Researcher: The target is Protein FAM136A from Eucestoda.

Target sequence: MVLQNQYSNAINKSLSDLDVRFLRKMQSLYFGCGKKCCDNTSWTTEEVQSCVEKCEKPVSAAQKLIQSELTTLQERLQTCLRECSHRAYDKMRSDDISDAQRMVLQKEGLACTKQCIDDQINTSLPLVIGRVADQLKVLHKSQQDFL

Starting minibinder: SSSSSSFSVWARLFVLRQKIYLALVQLGFVLIFRGPDDGDDEKIEEVFAIIDAADDEFKKPSSSSDIEAALDFLEEDLLKAKKLLAEALEEDDD

Computed backbone of the complex, before any changes:
């Protein structure tokens, strides 16, 4: 229970940081851009829609970048957790284990899951978020120059 | 569709998916390796089957309407996993 909350808090804090620094600002620019598209009363409905879609592209690209990087990070975490299960299961099947040995295997398995989460929170996530922030700076600057 | 709304739903699903998977993995260690209980191959296989089914469910492609339905199912699964974990630890607050 506590471990799941630590993970979710870290992810949500990282997303909130990227939102305040980049996504919210980019969304605001998108709405302003879209408003200008709609203000063209001489344009057809299709021309206005095409204009609005172009305004959205930088925001969509930023969101897809975040999704892709976090999905890769999540796949690494699931692999780490699966390895914890496989290691413990292999020890159980290859040995005639006592109740005391089962308690040791339980403790080791739970510690393995904690290590997976701690590595994500303290190492992998900060590195990924830093890389994403650098790329979002570029997207945001390009959005500003386009407008 | 609104990119902001879709992204918010995705973020909730992303977090919830991993919380359920972690809870199921922890449940596996509690059930398989608890000390004073009888060895129980059926319980072990049931835990791995639950983990595999959750893993398969998370890999399914989804549309925007499927995302909302998936959130409802995953919230139910999280509650179930939390209840099972509490029961396995004997454990609620006794």
């Amino acid at each position: 229970m506590v471990l799941q909350n630590q993970y979710s808090n870290a992810i949500n804090k990282s997303l909130s940081d990227l939102d305040v620094r980049f996504l919210r600002k980019m969304q605001s620019l998108y709405f302003g851009c879209g408003k200008k598209c709609c203000d063209n009363t001489s344009w057809t409905t299709e021309e206005v829609q095409s204009c609005v879609e172009k305004c959205e592209k930088p925001v969509s690209a930023a969101q897809k970048l975040i999704q892709s990087e976090l999905t890769t990070l999540q796949e690494r975490l699931q692999t780490c957790l699966r390895e914890c299960s496989h290691r413990a299961y292999d020890k159980m099947r290859s040995d005639d284990i006592s109740d005391a040995q089962r308690m040791v295997l339980q403790k080791e398995g739970l510690a393995c899951t904690k290590q997976c989460i701690d590595d994500q929170i303290n190492t992998s996530l900060p590195l990924v978020i830093g890389r994403v922030a650098d790329q979002l700076k570029v997207l945001h600057k390009s959005q500003q120059d386009f407008l | 569709s609104s990119s902001s709304s879709s992204f918010s739903v995705w973020a909730r699903l992303f977090v919830l998916r991993q919380k359920i998977y972690l809870a199921l993995v922890q449940l596996g260690f509690v059930l398989i390796f608890r000390g004073p209980d009888d060895g129980d191959d059926e319980k072990i296989e049931e835990v791995f089957a639950i983990i595999d089914a959750a893993d398969d469910e998370f890999k399914k492609p989804s549309s925007s309407s499927d995302i909302e339905a998936a959130l409802d199912f995953l919230e139910e699964d999280l509650l179930k996993a939390k209840k099972l974990l509490a029961e396995a630890l004997e454990e609620d607050d006794d």

Modeller: Every structure and outcome here is a prediction, with no measured affinity behind it.

Researcher: The first step is Q26D with V30L. Binder Gln26 hydrogen-bonds to target Gln4 and rests on Leu110, while binder Val30 makes a backbone hydrogen bond with target Gln106. What happens?

Modeller: Predicted binding is about the same, so the starting design remains the parent. Asp26 keeps the bond but leaves target Leu110, and Leu30 has no steady contact. Gains elsewhere may offset these losses.

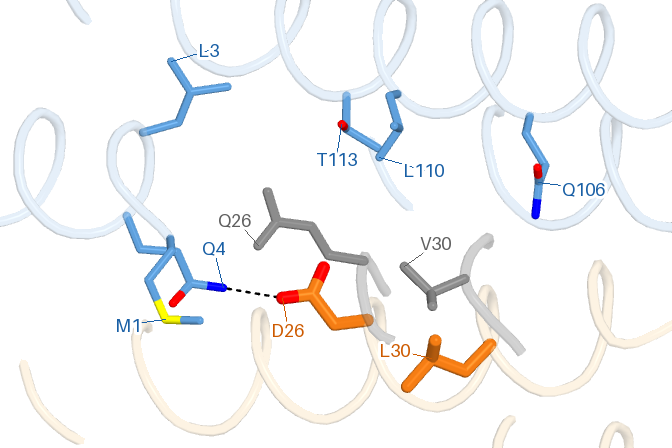
Q26D and V30L near target Gln4, Gln106 and Leu110, with old side chains gray, new ones orange and target residues blue. Only one of the repeated predictions is pictured each time, with dashes for its possible hydrogen bonds; a bond that most other predictions lack is treated as absent in the text.

Researcher: What about F29I with F33T? Binder Phe29 lies across target Cys84, Ser85, Ala88, Gly109, Leu110 and Thr113, and Phe33 against target Gln106.

Modeller: The modelled interaction gets stronger, making this the parent. Ile29 retains target Cys84, Ser85 and Gly109; Thr33 packs against target Met92, Leu105 and Gln106, hydrogen-bonding to the last. Smaller side chains may seat the helix better, though neither mutation is isolated.

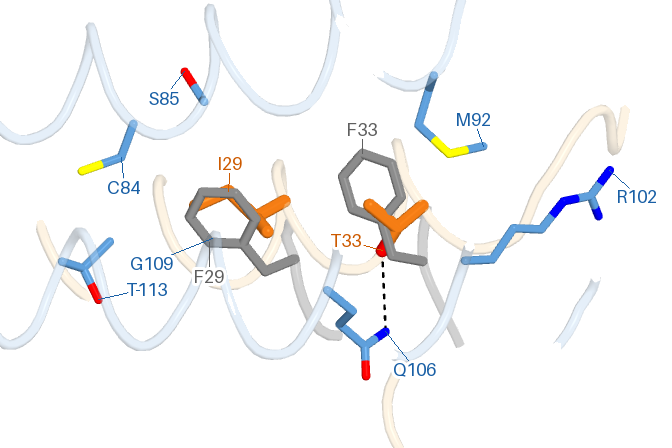
F29I and F33T among target Cys84, Ser85, Met92, Gln106 and Gly109.

Researcher: Binder Trp10 rests on target Gln67 and Leu70. How does W10R fare?

Modeller: It outperforms the parent in silico and replaces it. Arg10 only grazes target Gln67, so its own contacts don't explain the gain. Removing the bulky ring may let the binder settle differently: its Phe7 now reaches target Asp19, and its Tyr21 target Arg82.

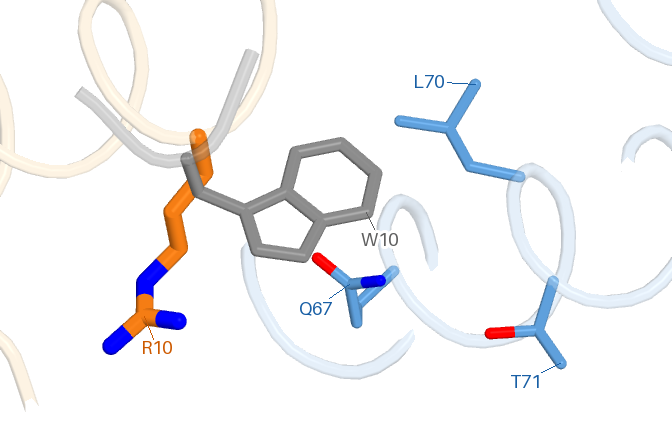
W10R beside target Gln67, Leu70 and Thr71.

Researcher: Next come Q18Y, I32V and D92V. Binder Gln18 touches target Tyr7 and Leu77 and hydrogen-bonds to Gln74. Ile32 contacts target Ala88, Tyr89 and Met92, and Asp92 bonds to target Gln106.

Modeller: Predicted binding is weaker, and the parent stays. Tyr18 bonds to the target backbone at Leu73 and Gln74, Val32 loses target Ala88, and Val92 trades its hydrogen bond for packing. Any of these could contribute.

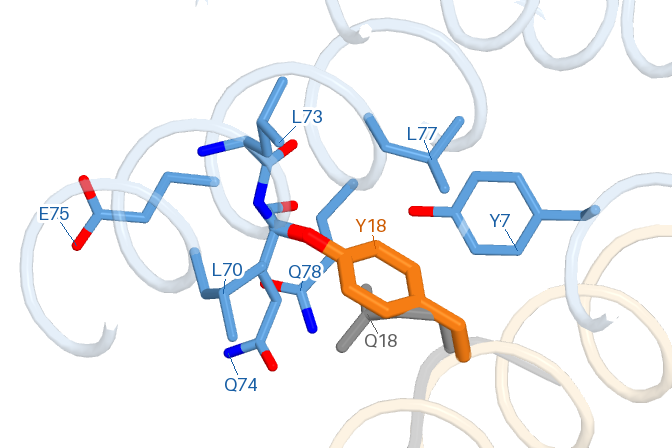
Q18Y near target Tyr7, Leu73, Gln74 and Leu77.

Researcher: And K19R, D52L and D92L? Binder Lys19 lies against target Gln4 and Ser8, with a backbone hydrogen bond to Gln4. Asp52 forms a salt bridge with target Arg82, and Asp92 bonds to target Gln106.

Modeller: The combination underperforms in silico and is dropped. Arg19 adds a bond to target Gln4 but leaves Ser8. Leucine cannot reproduce either aspartate's polar interaction, which may be the cost.

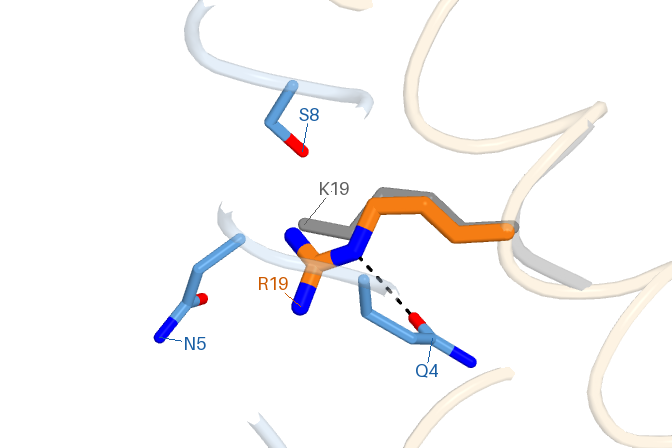
K19R beside target Gln4, Asn5 and Ser8.

Researcher: Binder Phe14 sits on target Ile11, Leu70 and Gln74. What does F14K do?

Modeller: It is predicted to be harmful, so Phe14 stays. Lys14 hydrogen-bonds to target Gln67 and Thr71 but loses Ile11. Those bonds probably cannot compensate for removing a ring from a hydrophobic patch.

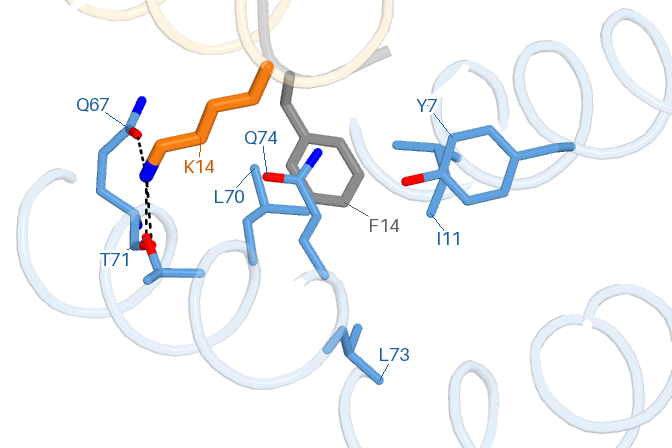
F14K among target Ile11, Gln67, Leu70, Thr71 and Gln74.

Researcher: Now A11V with G28E. Binder Ala11 brushes target Leu15, and Gly28 has no steady partner.

Modeller: The pair is predicted to be harmless but no improvement, leaving the parent in place. Val11 packs against target Leu15, and Glu28 bonds to target Ser85. Losses elsewhere, including binder Asp52's salt bridge, may cancel the benefit.

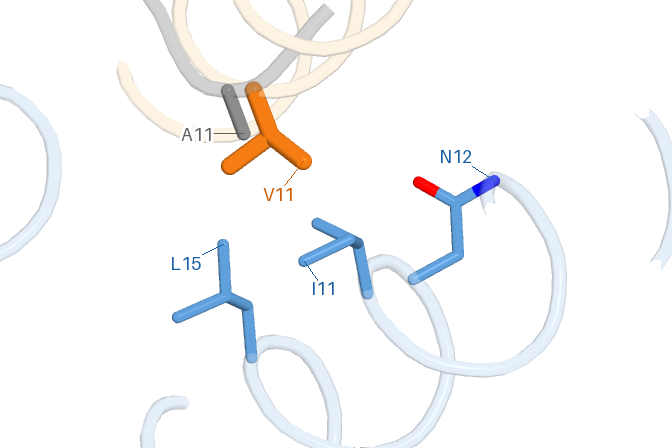
A11V beside target Ile11, Asn12 and Leu15.

Researcher: How about S1P with Q18E? Binder Ser1 skims target Gln27 and Phe31, while Gln18 meets target Tyr7, Gln74 and Leu77.

Modeller: The modelled interaction gets weaker, so neither is kept. Pro1 reaches target Tyr30, and Glu18 adds a bond to target Gln78. Burying a charge beside target Leu77 could be costly, and binder Asp52 again loses its salt bridge.

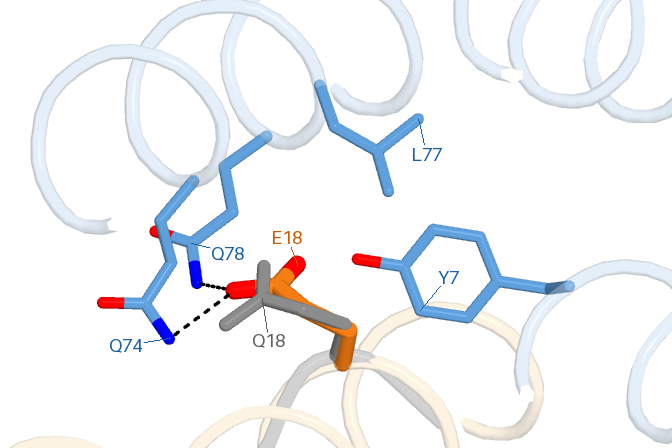
Q18E among target Tyr7, Gln74, Leu77 and Gln78.

Researcher: Take Y21N with F58N. Binder Tyr21 covers target Gln78, Leu81 and Arg82, hydrogen-bonding to the arginine. Phe58 has a backbone bond with target Gln74.

Modeller: The parent stays, as predicted binding is weaker. Asn21 hardly reaches the target, and Asn58 has no lasting contact. Asparagine seems too small to replace these rings, though their effects aren't separated.

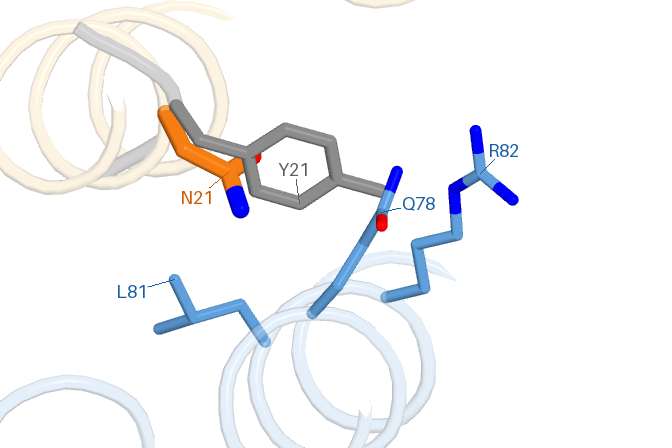
Y21N facing target Gln78, Leu81 and Arg82.

Researcher: What of S1N, S3L and G35V? Binder Ser1 lightly touches target Gln27 and Phe31, Ser3 has a backbone bond with target Gln63, and Gly35 grazes target Arg102.

Modeller: Together they are predicted to be helpful, and all enter the parent. Leu3 nestles among target Leu23, Gln27, Val59 and Gln63, Val35 makes a backbone bond with target Arg102, and Asn1 has no steady contact. The added hydrophobic packing is a plausible cause, though no step isolates it.

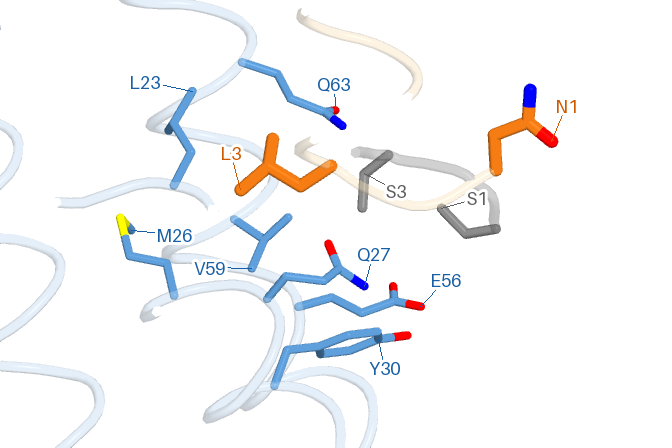
S3L and S1N near target Leu23, Gln27, Val59 and Gln63.

Researcher: Binder Lys19 still contacts target Gln4 and Ser8. What follows from K19M?

Modeller: Predicted binding is much weaker, and lysine is retained. Met19 packs against target Gln4 and Tyr7, losing Ser8 and the backbone bond. This polar stretch may suit a charged tip better than a greasy one.

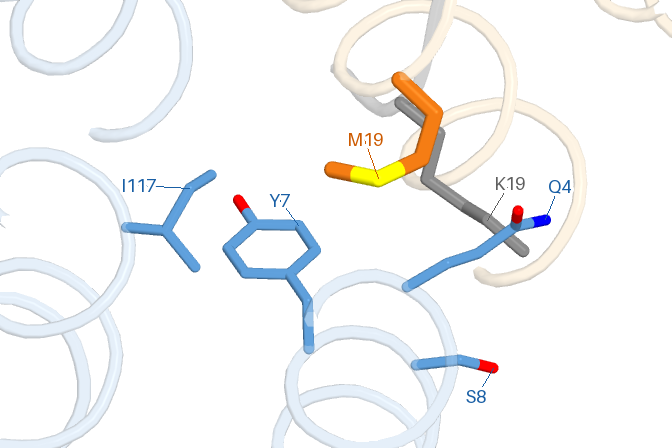
K19M near target Gln4, Tyr7 and Ser8.

Researcher: Then Y21H with K82E? Binder Tyr21 packs against target Gln78 and Leu81 and bonds to Arg82, while binder Lys82 touches target Met1.

Modeller: This underperforms in silico and is set aside. His21 keeps the packing without the bond, perhaps lacking tyrosine's reach, and Glu82 scarcely meets the target. Either loss could matter.

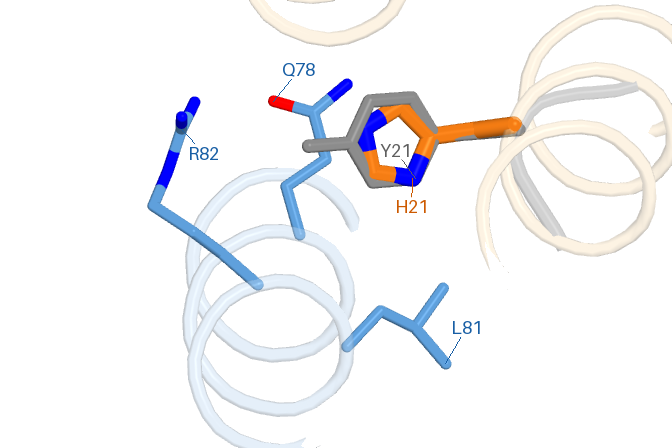
Y21H beside target Gln78, Leu81 and Arg82.

Researcher: Suppose K19M and Y21H come together, changing the binder's partners for target Gln4 and Ser8, and for Gln78, Leu81 and Arg82.

Modeller: The modelled interaction gets far weaker, so the parent stands. The bonds from these positions to target Gln4 and Arg82 both disappear. K19M alone causes a large predicted drop, so histidine's share is unclear.

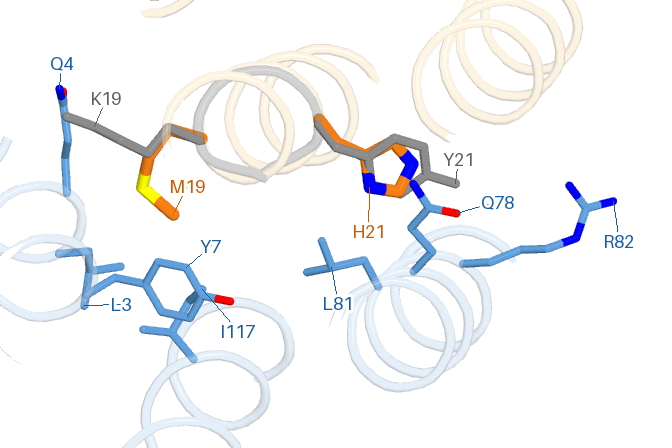
K19M and Y21H with target Gln4, Tyr7, Gln78, Leu81 and Arg82.

Researcher: In this parent, binder Asp52 only brushes target Arg82. What about D52S?

Modeller: It is predicted to be harmful and isn't kept. Ser52 makes no steady contact, and nearby binder Phe48 loses target His86 and Tyr89. Aspartate's charge may help position that helix even without a firm salt bridge.

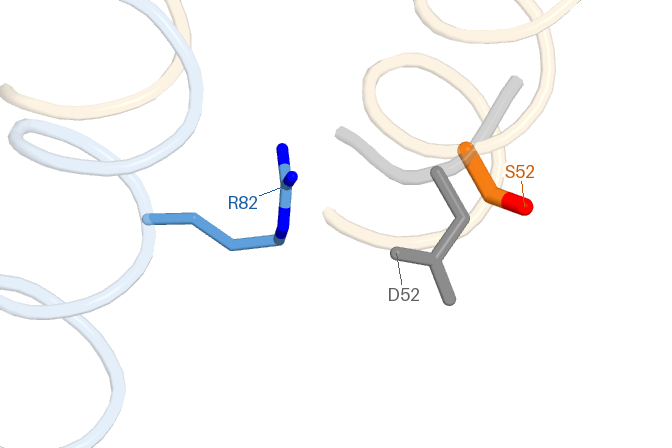
D52S opposite target Arg82.

Researcher: Consider F14K, V15K and Y21H. Binder Phe14 contacts target Ile11, Leu70, Leu73 and Gln74; Val15, target Ser8 and Ile11; and Tyr21, target Gln78, Leu81 and Arg82.

Modeller: This underperforms badly in silico and is discarded. The binder cannot be placed reliably, so its contacts are unknown. Putting lysines beside hydrophobic target Ile11 is a plausible cause.

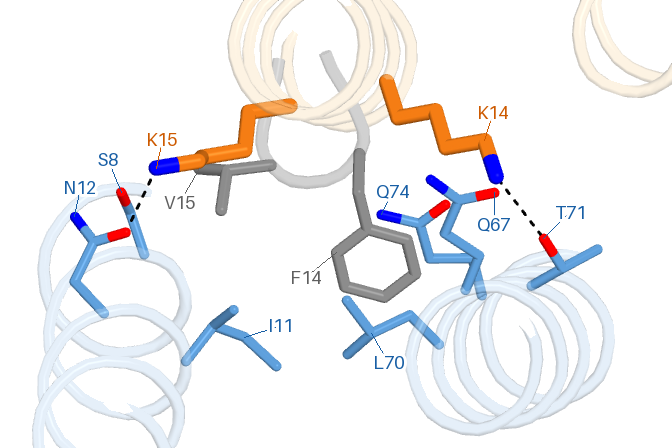
F14K and V15K near target Ser8, Ile11, Leu70 and Gln74.

Researcher: How do L3M, A11G and L78I fare? Binder Leu3 sits among target Leu23, Gln27, Val59 and Gln63. Ala11 grazes target Leu15, and Leu78 target Gln4.

Modeller: Predicted binding is weaker, so the parent is unchanged. Binder Met3 keeps the packing partners but loses a backbone bond with target Gln27, Gly11 still skims target Leu15, and Ile78 loses contact. These small differences explain little; glycine may destabilize the helix.

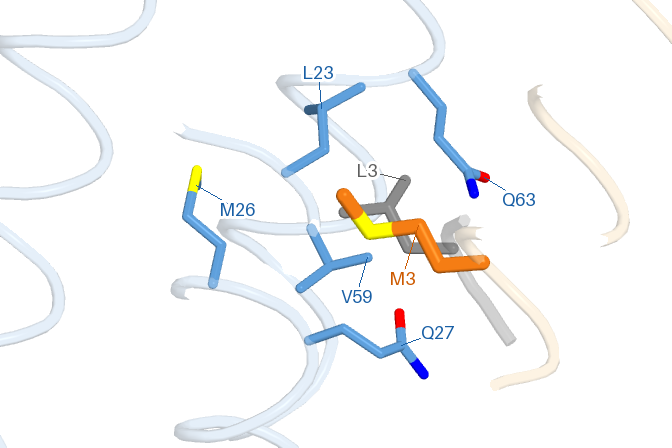
L3M among target Leu23, Gln27, Val59 and Gln63.

Researcher: And V25I with I29W? Binder Val25 rests on target Leu81, and Ile29 on target Cys84, Ser85, Ala88 and Gly109.

Modeller: They are predicted to be very harmful, and neither is carried forward. No trustworthy arrangement emerges. Tryptophan may overfill the site, although the added bulk at binder position 25 could contribute.

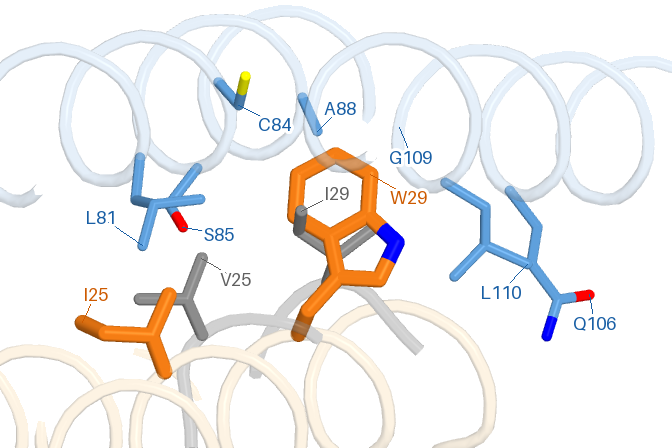
I29W and V25I near target Leu81, Cys84, Ser85, Ala88 and Gly109.

Researcher: What about R17H with K19M? Binder Arg17 has no steady contact, and Lys19 meets target Gln4 and Ser8.

Modeller: The modelled interaction gets weaker, and the parent is kept. His17 brushes target Gln74, while Met19 again loses target Ser8 and the backbone bond. The drop is smaller than with K19M alone, for reasons the contacts leave unclear.

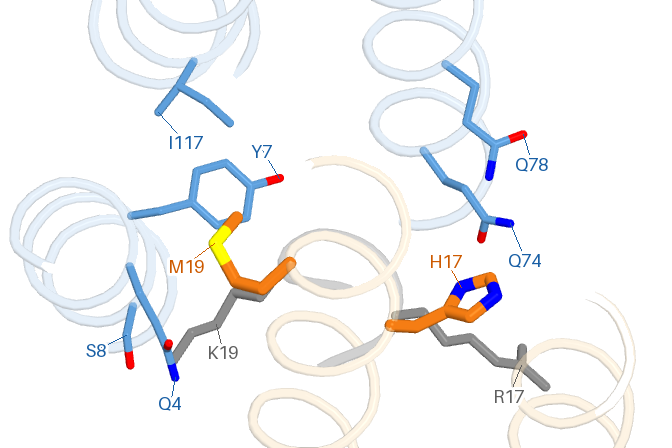
K19M and R17H near target Gln4, Tyr7, Ser8 and Gln74.

Researcher: Which design is best overall?

Modeller: The one carrying S1N, S3L, W10R, F29I, F33T and G35V. Its predicted binding is much stronger than the starting design's, with a confidently modelled interface.

Final sequence: NSLSSSFSVRARLFVLRQKIYLALVQLGIVLITRVPDDGDDEKIEEVFAIIDAADDEFKKPSSSSDIEAALDFLEEDLLKAKKLLAEALEEDDD

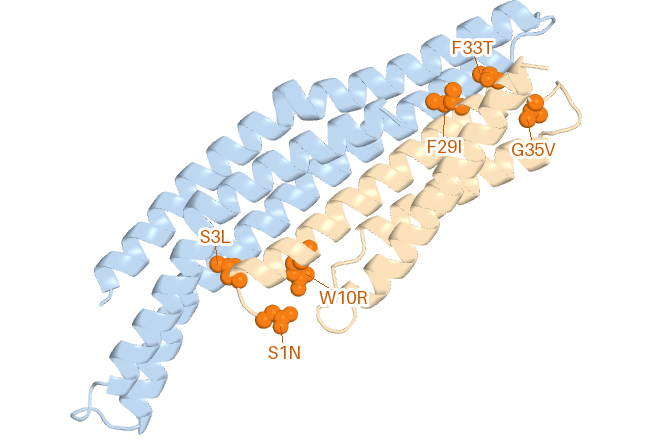
The final complex, target pale blue and binder pale orange, with side chains that differ from the start as orange spheres.

Researcher: What does this target want from a binder?

Modeller: The predictions favor a long helix with hydrophobic side chains on the target's nonpolar patches: Leu3 and Phe7 by target Leu23, Phe14 and Val15 by target Ile11, and Leu22 and Val25 by target Leu81. Moderate sizes appear to suit binder positions 29 and 33, with isoleucine by target Gly109 and threonine by target Gln106.

They also favor polar partners: binder Lys19 at target Gln4 and Ser8, Gln18 at target Gln74, and Tyr21, Asp52 and Asp55 around target Arg82. Single mutations give the clearest warnings, against binder Met19, Lys14, Ser52 and Trp10. Combined mutations also argue, less firmly, against shrinking binder Tyr21 or putting tryptophan at position 29.